Interviewer: This site, on a carboxymuconolactone decarboxylase family protein from Pseudomonadota, mixes greasy helical surfaces with charged side chains and a glycine- and alanine-rich tail. An antibody must cover the former without stranding polar groups.

The target is: METMFDKGMQVRREMFGPELAEVAWNTATDFTRPFHDLMTRYCFGETWGDPELGRRERSLATLSMLIAQGKELEIKMHVKAGLTNGLTFEEIRALVLHAMIYCGVPAAFTALRAAEAAFAELAAAGAGSQPA

The starting Fv is: VH: QVQLVQSGAEVKKPGSSVKVSCKASGYTGRFISDSWVRQAPGQGLEYLGYIISATGMTNYNEKFKGRVTITADKSTSTAYMELSSLRSEDTAVYYCARSELDPDTNKFYLVWGQGTMVTVSS VL: DVVMTQSPLSLPVTLGQPASISCRSSQSLLDEYGLNQLNWFQQRPGQSPRRLIYKASYRDSGVPDRFSGSGSGTDFTLKISRVEAEDVGVYYCMQSVQLTITFGQGTKLEIK

Predicted complex (target, then binder):
């Protein structure tokens, strides 16, 4: 039977890479596994996987909510996922500036630091390989 | 597919500067960062720094911070690394490596240039 | 800076036999997502480096399955199950957990 879990894992792999998706699931304990199962099925499968609102637009919305909440690690994660989902450096900067108006300077500054950390981590991702 | 072509070999005197270019040819991705790594003859790899061309963000290895400058020209898809106050121990092959997002696949990958030999001798 | 220490620095191997290279870091390479930001590169004579393994244990595209990576935290290993002639070269580990990336000293693999 095709499962929403399988769909959710595929979306998670596409947005954050198969390595992070695998580590999150494979290192889940008895205590944390139900949380990861629900998140995979509902967050990634049912919601992010629903084409009624595209991934690009969902990334903008998600970043906006995370900035308002001050969730610095999650902002950094979703800046990277946003780039994967079609956002540009310039659009992310514009979003941070927009957030200054509606969330205030401290929240926007947290978002700015998180975005710069995300970019730095992508730049430091090491030497590449040539495609086969 | 992106290919990186670096400028040709250089012979320099101690105390001078060298500027190595790294030009992307072919398709270039949506987000571009260029890193520089060097390798002295018979020695290992050593990181110099990077630039993200869209934002101008740089990071330099503290060992080289006062002597290395990394820049980018978006209009020509070219990154540059300039090393000043050259010493004989700066003799090395200098590599650029580009990390970019491929918009067709939404994957990040890194491609290496062919290397540029810089020789510093009296 | 994170210091990366490889052993051995020279590795003569009989063709067809296994090879193993160790890499230790001065600090944990686990990032806040639980991923080890440890990479293995191969540099054949006269060529630019090529990534073999990323995130400690994932083979890059086109890398033969005789190459495998393992380890976590500060202690990592690259294994070649059966060394072939084209495996001659220098192997580097590299950490990308910090902004200033650093490489190990390199391990020269030779066929004896």
């Amino acid at each position: 039977m095709e499962t929403m879990f399988d769909k959710g894992m595929q979306v998670r792999r596409e947005m954050f890479g198969p390595e992070l998706a695998e580590v999150a699931w494979n290192t889940a304990t008895d205590f944390t596994r139900p949380f990861h199962d629900l998140m995979t099925r509902y967050c990634f499968g049912e919601t992010w996987g629903d084409p009624e609102l595209g991934r690009r637009e969902r990334s903008l919305a998600t970043l906006s909510m995370l900035i308002a909440q001050g969730k610095e690690l999650e902002i950094k994660m979703h800046v990277k996922a946003g780039l994967t989902n079609g956002l540009t450096f310039e659009e992310i900067r514009a979003l941070v500036l927009h957030a200054m108006i509606y969330c205030g300077v401290p929240a926007a500054f947290t978002a700015l630091r998180a975005a710069e950390a995300a970019f730095a981590e992508l730049a430091a991702a090491g030497a590449g390989s040539q495609p086969a | 597919q992106v290919q990186l072509v670096q400028s040709g070999a250089e012979v320099k005197k101690p105390g001078s500067s060298v500027k190595v270019s790294c030009k992307a040819s072919g398709y270039t991705g949506r987000f571009i960062s260029d890193s520089w790594v060097r390798q002295a003859p018979g020695q290992g790899l050593e990181y110099l720094g990077y630039i993200i061309s869209a934002t101008g963000m740089t990071n330099y290895n503290e060992k080289f911070k006062g002597r290395v400058t990394i820049t980018a020209d978006k209009s020509t898809s070219t990154a540059y690394m300039e090393l000043s106050s050259l010493r004989s121990e700066d003799t090395a092959v200098y590599y650029c490596a580009r990390s970019e997002l491929d918009p067709d696949t939404n994957k990040f990958y890194l491609v290496w240039g062919q290397g540029t030999m810089v020789t510093v001798s009296s | 800076d994170v210091v990366m220490t490889q052993s051995p620095l020279s590795l003569p191997v009989t063709l067809g036999q296994p090879a193993s290279i160790s890499c230790r870091s001065s600090q944990s390479l686990l990032d806040e997502y639980g991923l080890n930001q440890l990479n293995w590169f191969q540099q054949r004579p006269g060529q630019s480096p090529r990534r073999l393994i990323y995130k400690a244990s994932y083979r890059d595209s086109g890398v033969p399955d005789r190459f495998s990576g393992s380890g976590s935290g500060t202690d990592f290993t690259l294994k070649i199950s059966r060394v072939e002639a084209e495996d001659v070269g220098v192997y580097y580990c590299m950490q990308s957990v910090q902004l200033t990336i650093t490489f190990g000293q390199g391990t020269k693999l030779e066929i004896k």

What evidence do we have?

Designer: Every structure and binding outcome here is predicted by a model, not measured. Numbering is sequential along each chain. Antibody residues are marked heavy or light; the rest are the target's.

Interviewer: The first candidate changes heavy Arg30 to Thr and light Ser96 to Ile. The arginine grazes the loop around Leu87, the serine Ala124 and Ala125. Does affinity improve?

Designer: No, predicted affinity is about equal, so the parent, our best design so far, stays. The threonine makes no lasting contact, while the isoleucine rests against Ala124, apparently for little net gain.

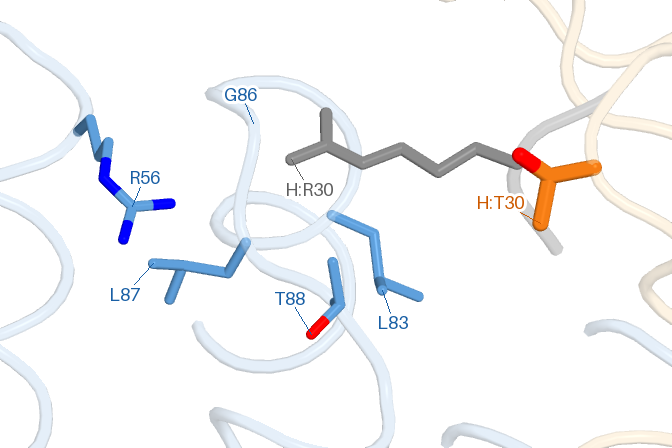
Heavy Arg30 (gray) to Thr (orange), with target residues including Leu83, Gly86, Leu87 and Thr88 in blue. Throughout, dashed lines are the polar contacts of just the one model drawn; a bond that most other predictions lack is treated as absent in the text.

Interviewer: Next come heavy Leu101 to Tyr, heavy Asn106 to Leu, light Leu35 to Asn and light Tyr58 to Lys. Heavy Leu101 brushes Leu83 and Thr84; heavy Asn106 hydrogen-bonds to Thr84's backbone. Light Leu35 covers Glu19, Leu20 and Val23; light Tyr58 contacts Glu19 and Glu22. How is the bound state affected?

Designer: It is predicted to be greatly destabilised, so the parent stays. No reliable pose emerges. Putting polar asparagine against Leu20 and Val23 may be costly, but no substitution can be singled out.

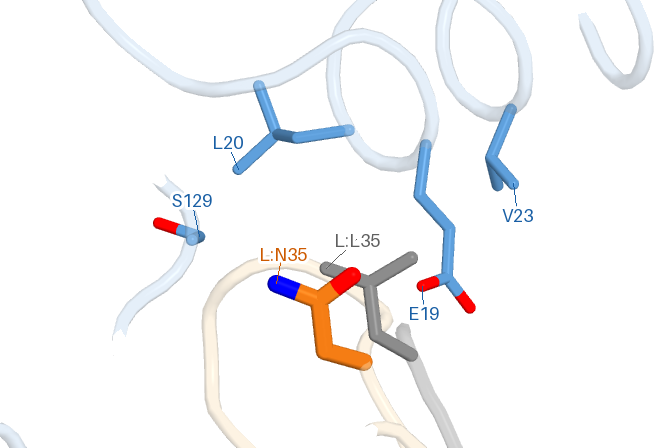
Light Leu35 to Asn, with target Glu19, Leu20 and Val23.

Interviewer: Heavy Tyr50 lies against Ala123, and heavy Phe108 against Leu122. Do heavy Tyr50 to Glu and heavy Phe108 to Arg make a better binder?

Designer: No, it's predicted to be no different, and neither is kept. The pose shifts and the glutamate hardly reaches Ala123. The arginine retains Leu122 and hydrogen-bonds to Ser129, perhaps compensating.

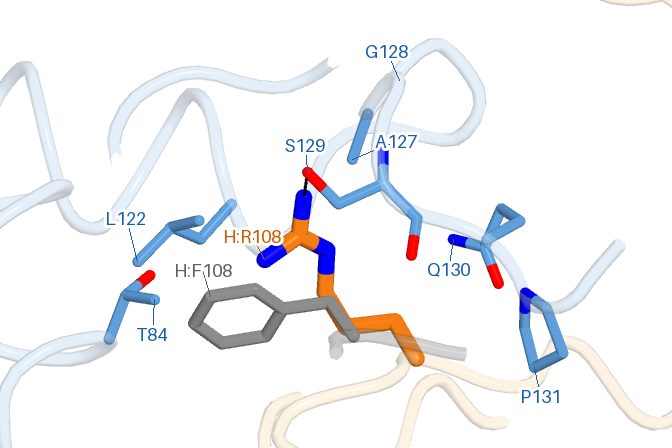
Heavy Phe108 to Arg, with target Leu122, Ser129 and neighbouring tail residues.

Interviewer: Heavy Ile52 touches Phe89, Phe119 and Ala123; heavy Val111 has no regular partner. Do heavy Ile52 to Leu and heavy Val111 to Thr improve affinity?

Designer: No, computed affinity is about equal, and the parent stands. Leucine meets the same three residues and threonine stays uninvolved. That hydrophobic patch seems to accept either isomer.

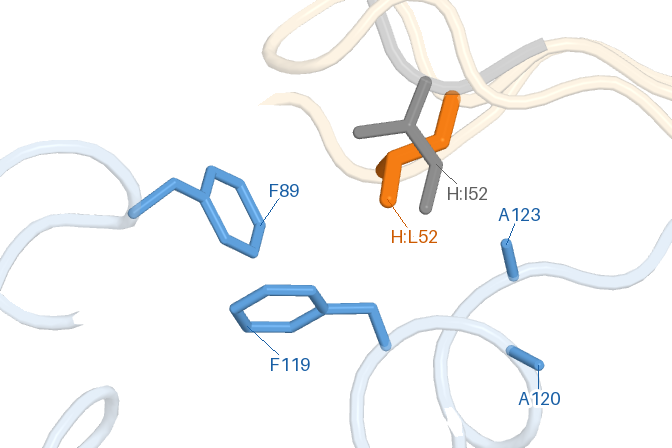
Heavy Ile52 to Leu, with target Phe89, Phe119 and Ala123.

Interviewer: Heavy Lys107 makes no persistent target contact. How would you characterise the impact of heavy Lys107 to Tyr?

Designer: The modelled bound state is stabilised, and this becomes the parent. The tyrosine makes no persistent contact either, so the contacts don't explain the gain.

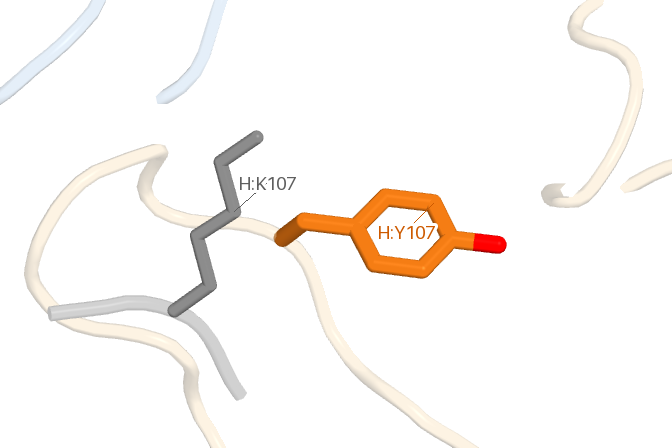
Heavy Lys107 to Tyr, with no target residue close enough to draw.

Interviewer: Heavy Thr55 touches Phe89, while light Tyr58 lies on Glu19 and hydrogen-bonds to Glu22. Do heavy Thr55 to Val and light Tyr58 to Trp make a better binder?

Designer: Yes, in the prediction they do, and both carry forward. Valine adds Arg93 and Phe119 to its Phe89 contact; tryptophan spreads over Pro18, Glu19 and Glu22 without the hydrogen bond. Swapping hydroxyl for methyl plausibly suits the phenylalanines, and the larger ring covers more helix, but either could be responsible.

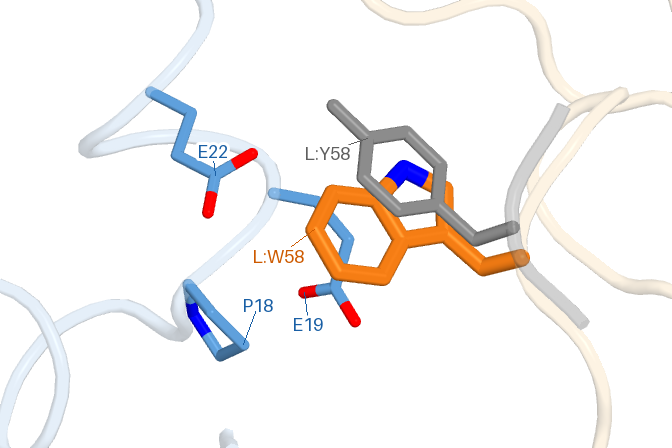
Light Tyr58 to Trp, with target Pro18, Glu19 and Glu22.

Interviewer: Light Leu99 sits against Ala120. Does light Leu99 to Ser give better affinity than the parent has?

Designer: No, expected affinity is about equal, so it isn't adopted. Serine lets go of Ala120, suggesting that contact contributes little.

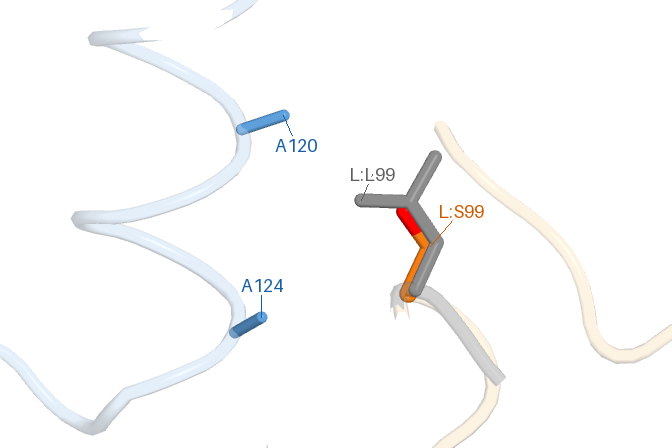
Light Leu99 to Ser, with target Ala120 and Ala124.

Interviewer: Heavy Ser33 nestles against Ala123. What does heavy Ser33 to Ile do to the bound state?

Designer: It is destabilised in the model, so serine stays. Isoleucine touches Phe89, Leu122 and Ala123, but heavy Arg30 loses its hydrogen bond to Leu87's backbone, heavy Ile32 loses Phe89, and heavy Ile52 loses Ala123. The added bulk probably displaces its neighbours.

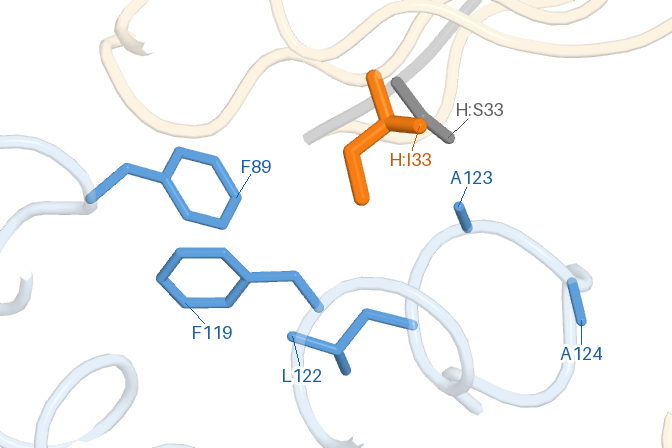
Heavy Ser33 to Ile, with target Phe89, Leu122 and Ala123.

Interviewer: Light Glu32 touches Leu73 and forms a salt bridge with Lys76, close to the like-charged Glu121. Does light Glu32 to Asp make a better binder?

Designer: No, predicted binding is no different, and the parent remains. The shorter acid keeps all three relationships, presumably preserving the balance of attraction and repulsion.

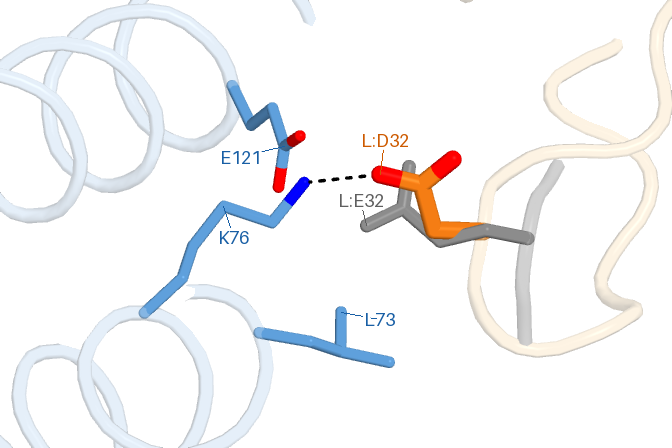
Light Glu32 to Asp, with target Leu73, Lys76 and Glu121.

Interviewer: Another candidate combines light Glu32 to Asp and light Leu99 to Ser with heavy Ser99 to Lys and heavy Asn106 to Leu. The light residues start with the contacts just described. Heavy Ser99 skims Ser129, and heavy Asn106 touches Thr84 and Ala132. Does affinity improve?

Designer: Yes, predicted affinity is better, and all four enter the parent. The lysine hydrogen-bonds to the backbones of Leu122 and Ala127, and the leucine meets Glu14 and Thr84. The aspartate keeps its salt bridge, while the new serine only brushes Ala120. Each light substitution is neutral alone, which points toward the heavy pair. Lysine's ammonium group may suit free carbonyls where the helix ends, though its effect isn't isolated.

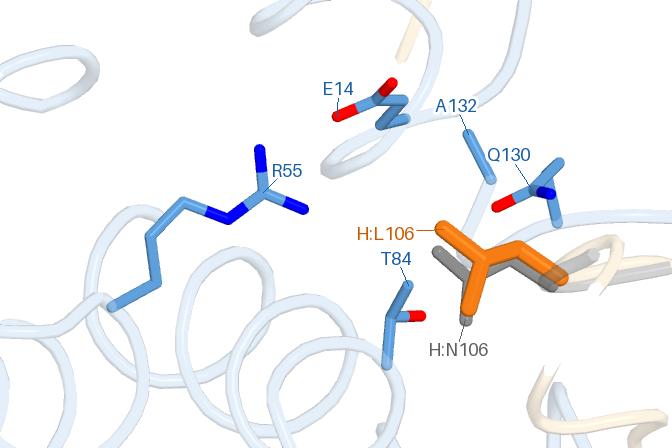
Heavy Asn106 to Leu, with target Glu14, Thr84 and Ala132.

Interviewer: Now take heavy Ile32 to Leu, heavy Lys99 to Ala, heavy Phe108 to Gln and light Tyr33 to Ile. The isoleucine touches Phe89 and Leu122, the lysine holds those backbones, and the phenylalanine covers Leu122, Ser129 and Gln130. The tyrosine meets Lys76 and Met77 and hydrogen-bonds to Glu121. How does the bound state respond?

Designer: It is computed to be destabilised, and none is kept. Leucine loses Leu122, and alanine loses contact altogether. Glutamine bonds to Leu122's backbone, while light Ile33 touches Leu20, Leu73 and Met77 but cannot bond to Glu121. The lost hydrogen bonds may outweigh the replacements.

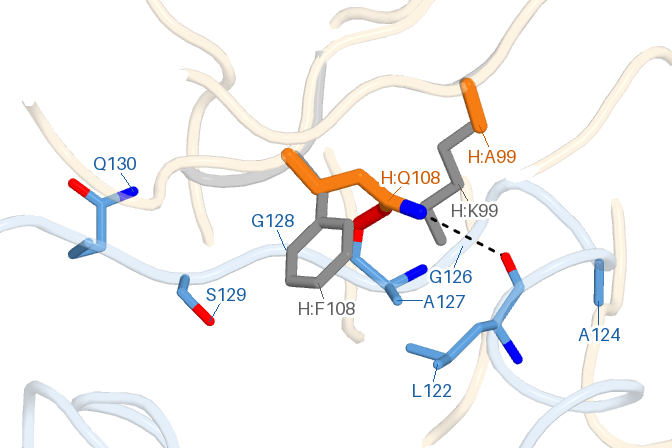
Heavy Phe108 to Gln and heavy Lys99 to Ala, with target Leu122, Ala127, Ser129 and Gln130.

Interviewer: Heavy Ser35 contacts Ala125, and light Trp58 covers Pro18 and Glu19. Do heavy Ser35 to Leu and light Trp58 to His make a better binder?

Designer: No, a worse one by prediction, so both are dropped. Leucine loses Ala125 and histidine retains only Glu19; light Leu35 also loses Val23. The smaller ring may cover this helix poorly, or leucine may not fit serine's space.

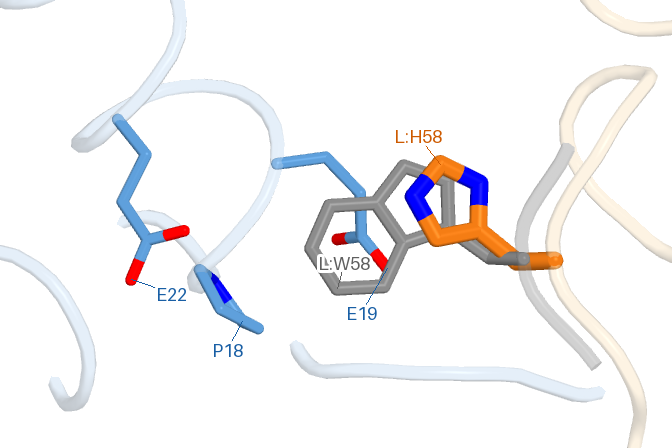
Light Trp58 to His, with target Pro18, Glu19 and Glu22.

Interviewer: Heavy Val55 touches Phe89, Glu90, Arg93 and Phe119, and heavy Lys99 bonds to Leu122 and Ala127. Do heavy Val55 to Ile and heavy Lys99 to Phe improve affinity?

Designer: No, modelled affinity is poorer, and the parent stays. Isoleucine keeps only Phe89 and Phe119. The new phenylalanine lies against Leu122, Ala127 and Gly128, but its ring cannot supply lysine's hydrogen bonds, which may account for part of the loss.

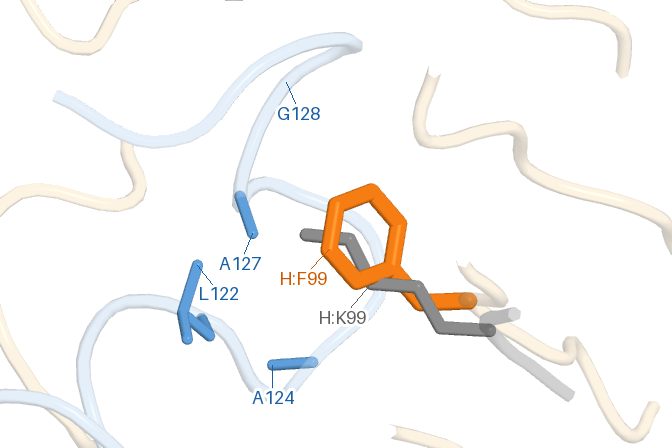
Heavy Lys99 to Phe, with target Leu122, Ala127 and Gly128.

Interviewer: Heavy Ile52 spans Phe89, Phe119 and Ala123, beside that same valine. How do heavy Ile52 to Val and heavy Val55 to Met affect the bound state?

Designer: The predicted bound state is destabilised, so neither is adopted. Heavy Val52 reaches only Phe89, and methionine lacks the Glu90 contact. Both remain hydrophobic, so length and shape probably matter too.

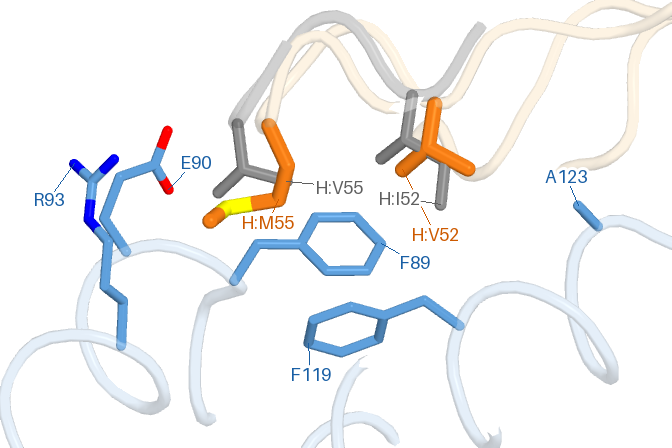
Heavy Val55 to Met and heavy Ile52 to Val, with target Phe89, Glu90, Arg93, Phe119 and Ala123.

Interviewer: Which design is best overall?

Designer: The one carrying heavy Val55, Lys99, Leu106 and Tyr107, with light Asp32, Trp58 and Ser99. It is predicted to bind far better than the start, with a confidently modelled interface.

Its sequence is: VH: QVQLVQSGAEVKKPGSSVKVSCKASGYTGRFISDSWVRQAPGQGLEYLGYIISAVGMTNYNEKFKGRVTITADKSTSTAYMELSSLRSEDTAVYYCARKELDPDTLYFYLVWGQGTMVTVSS VL: DVVMTQSPLSLPVTLGQPASISCRSSQSLLDDYGLNQLNWFQQRPGQSPRRLIYKASWRDSGVPDRFSGSGSGTDFTLKISRVEAEDVGVYYCMQSVQSTITFGQGTKLEIK

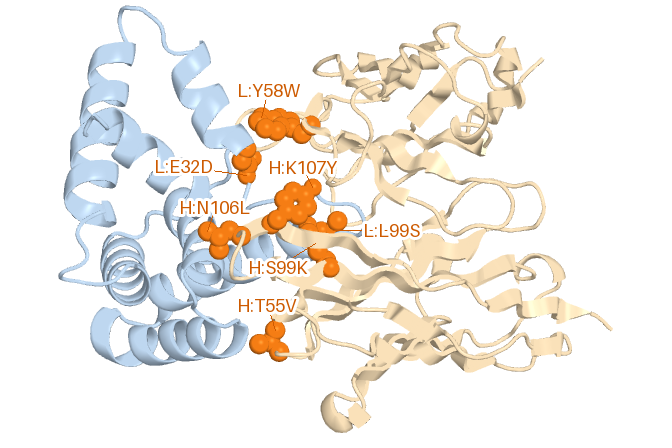
The whole final complex, target pale blue and binder pale orange, with side chains that differ from the start as orange spheres.

Interviewer: What does this target want from a binder?

Designer: The predictions favour fitted aliphatic side chains over Phe89 and Phe119: isoleucine or leucine at heavy 52, and valine at heavy 55. They favour hydrogen-bond donors facing the target's backbone, with heavy Lys99 at Leu122 and Ala127, and small heavy Ser33 at Ala123. Around Glu19, they favour broad light Trp58 and hydrophobic light Leu35, alongside a salt bridge from light Lys55. Either acid at light 32 pairs with Lys76, while light Tyr33 bonds to Glu121.

They argue against bulk at heavy 33. Less certainly, because the substitutions come in groups, they discourage removing the donor at heavy 99, shortening heavy 52, enlarging heavy 35 or 55, and shrinking the ring at light 58.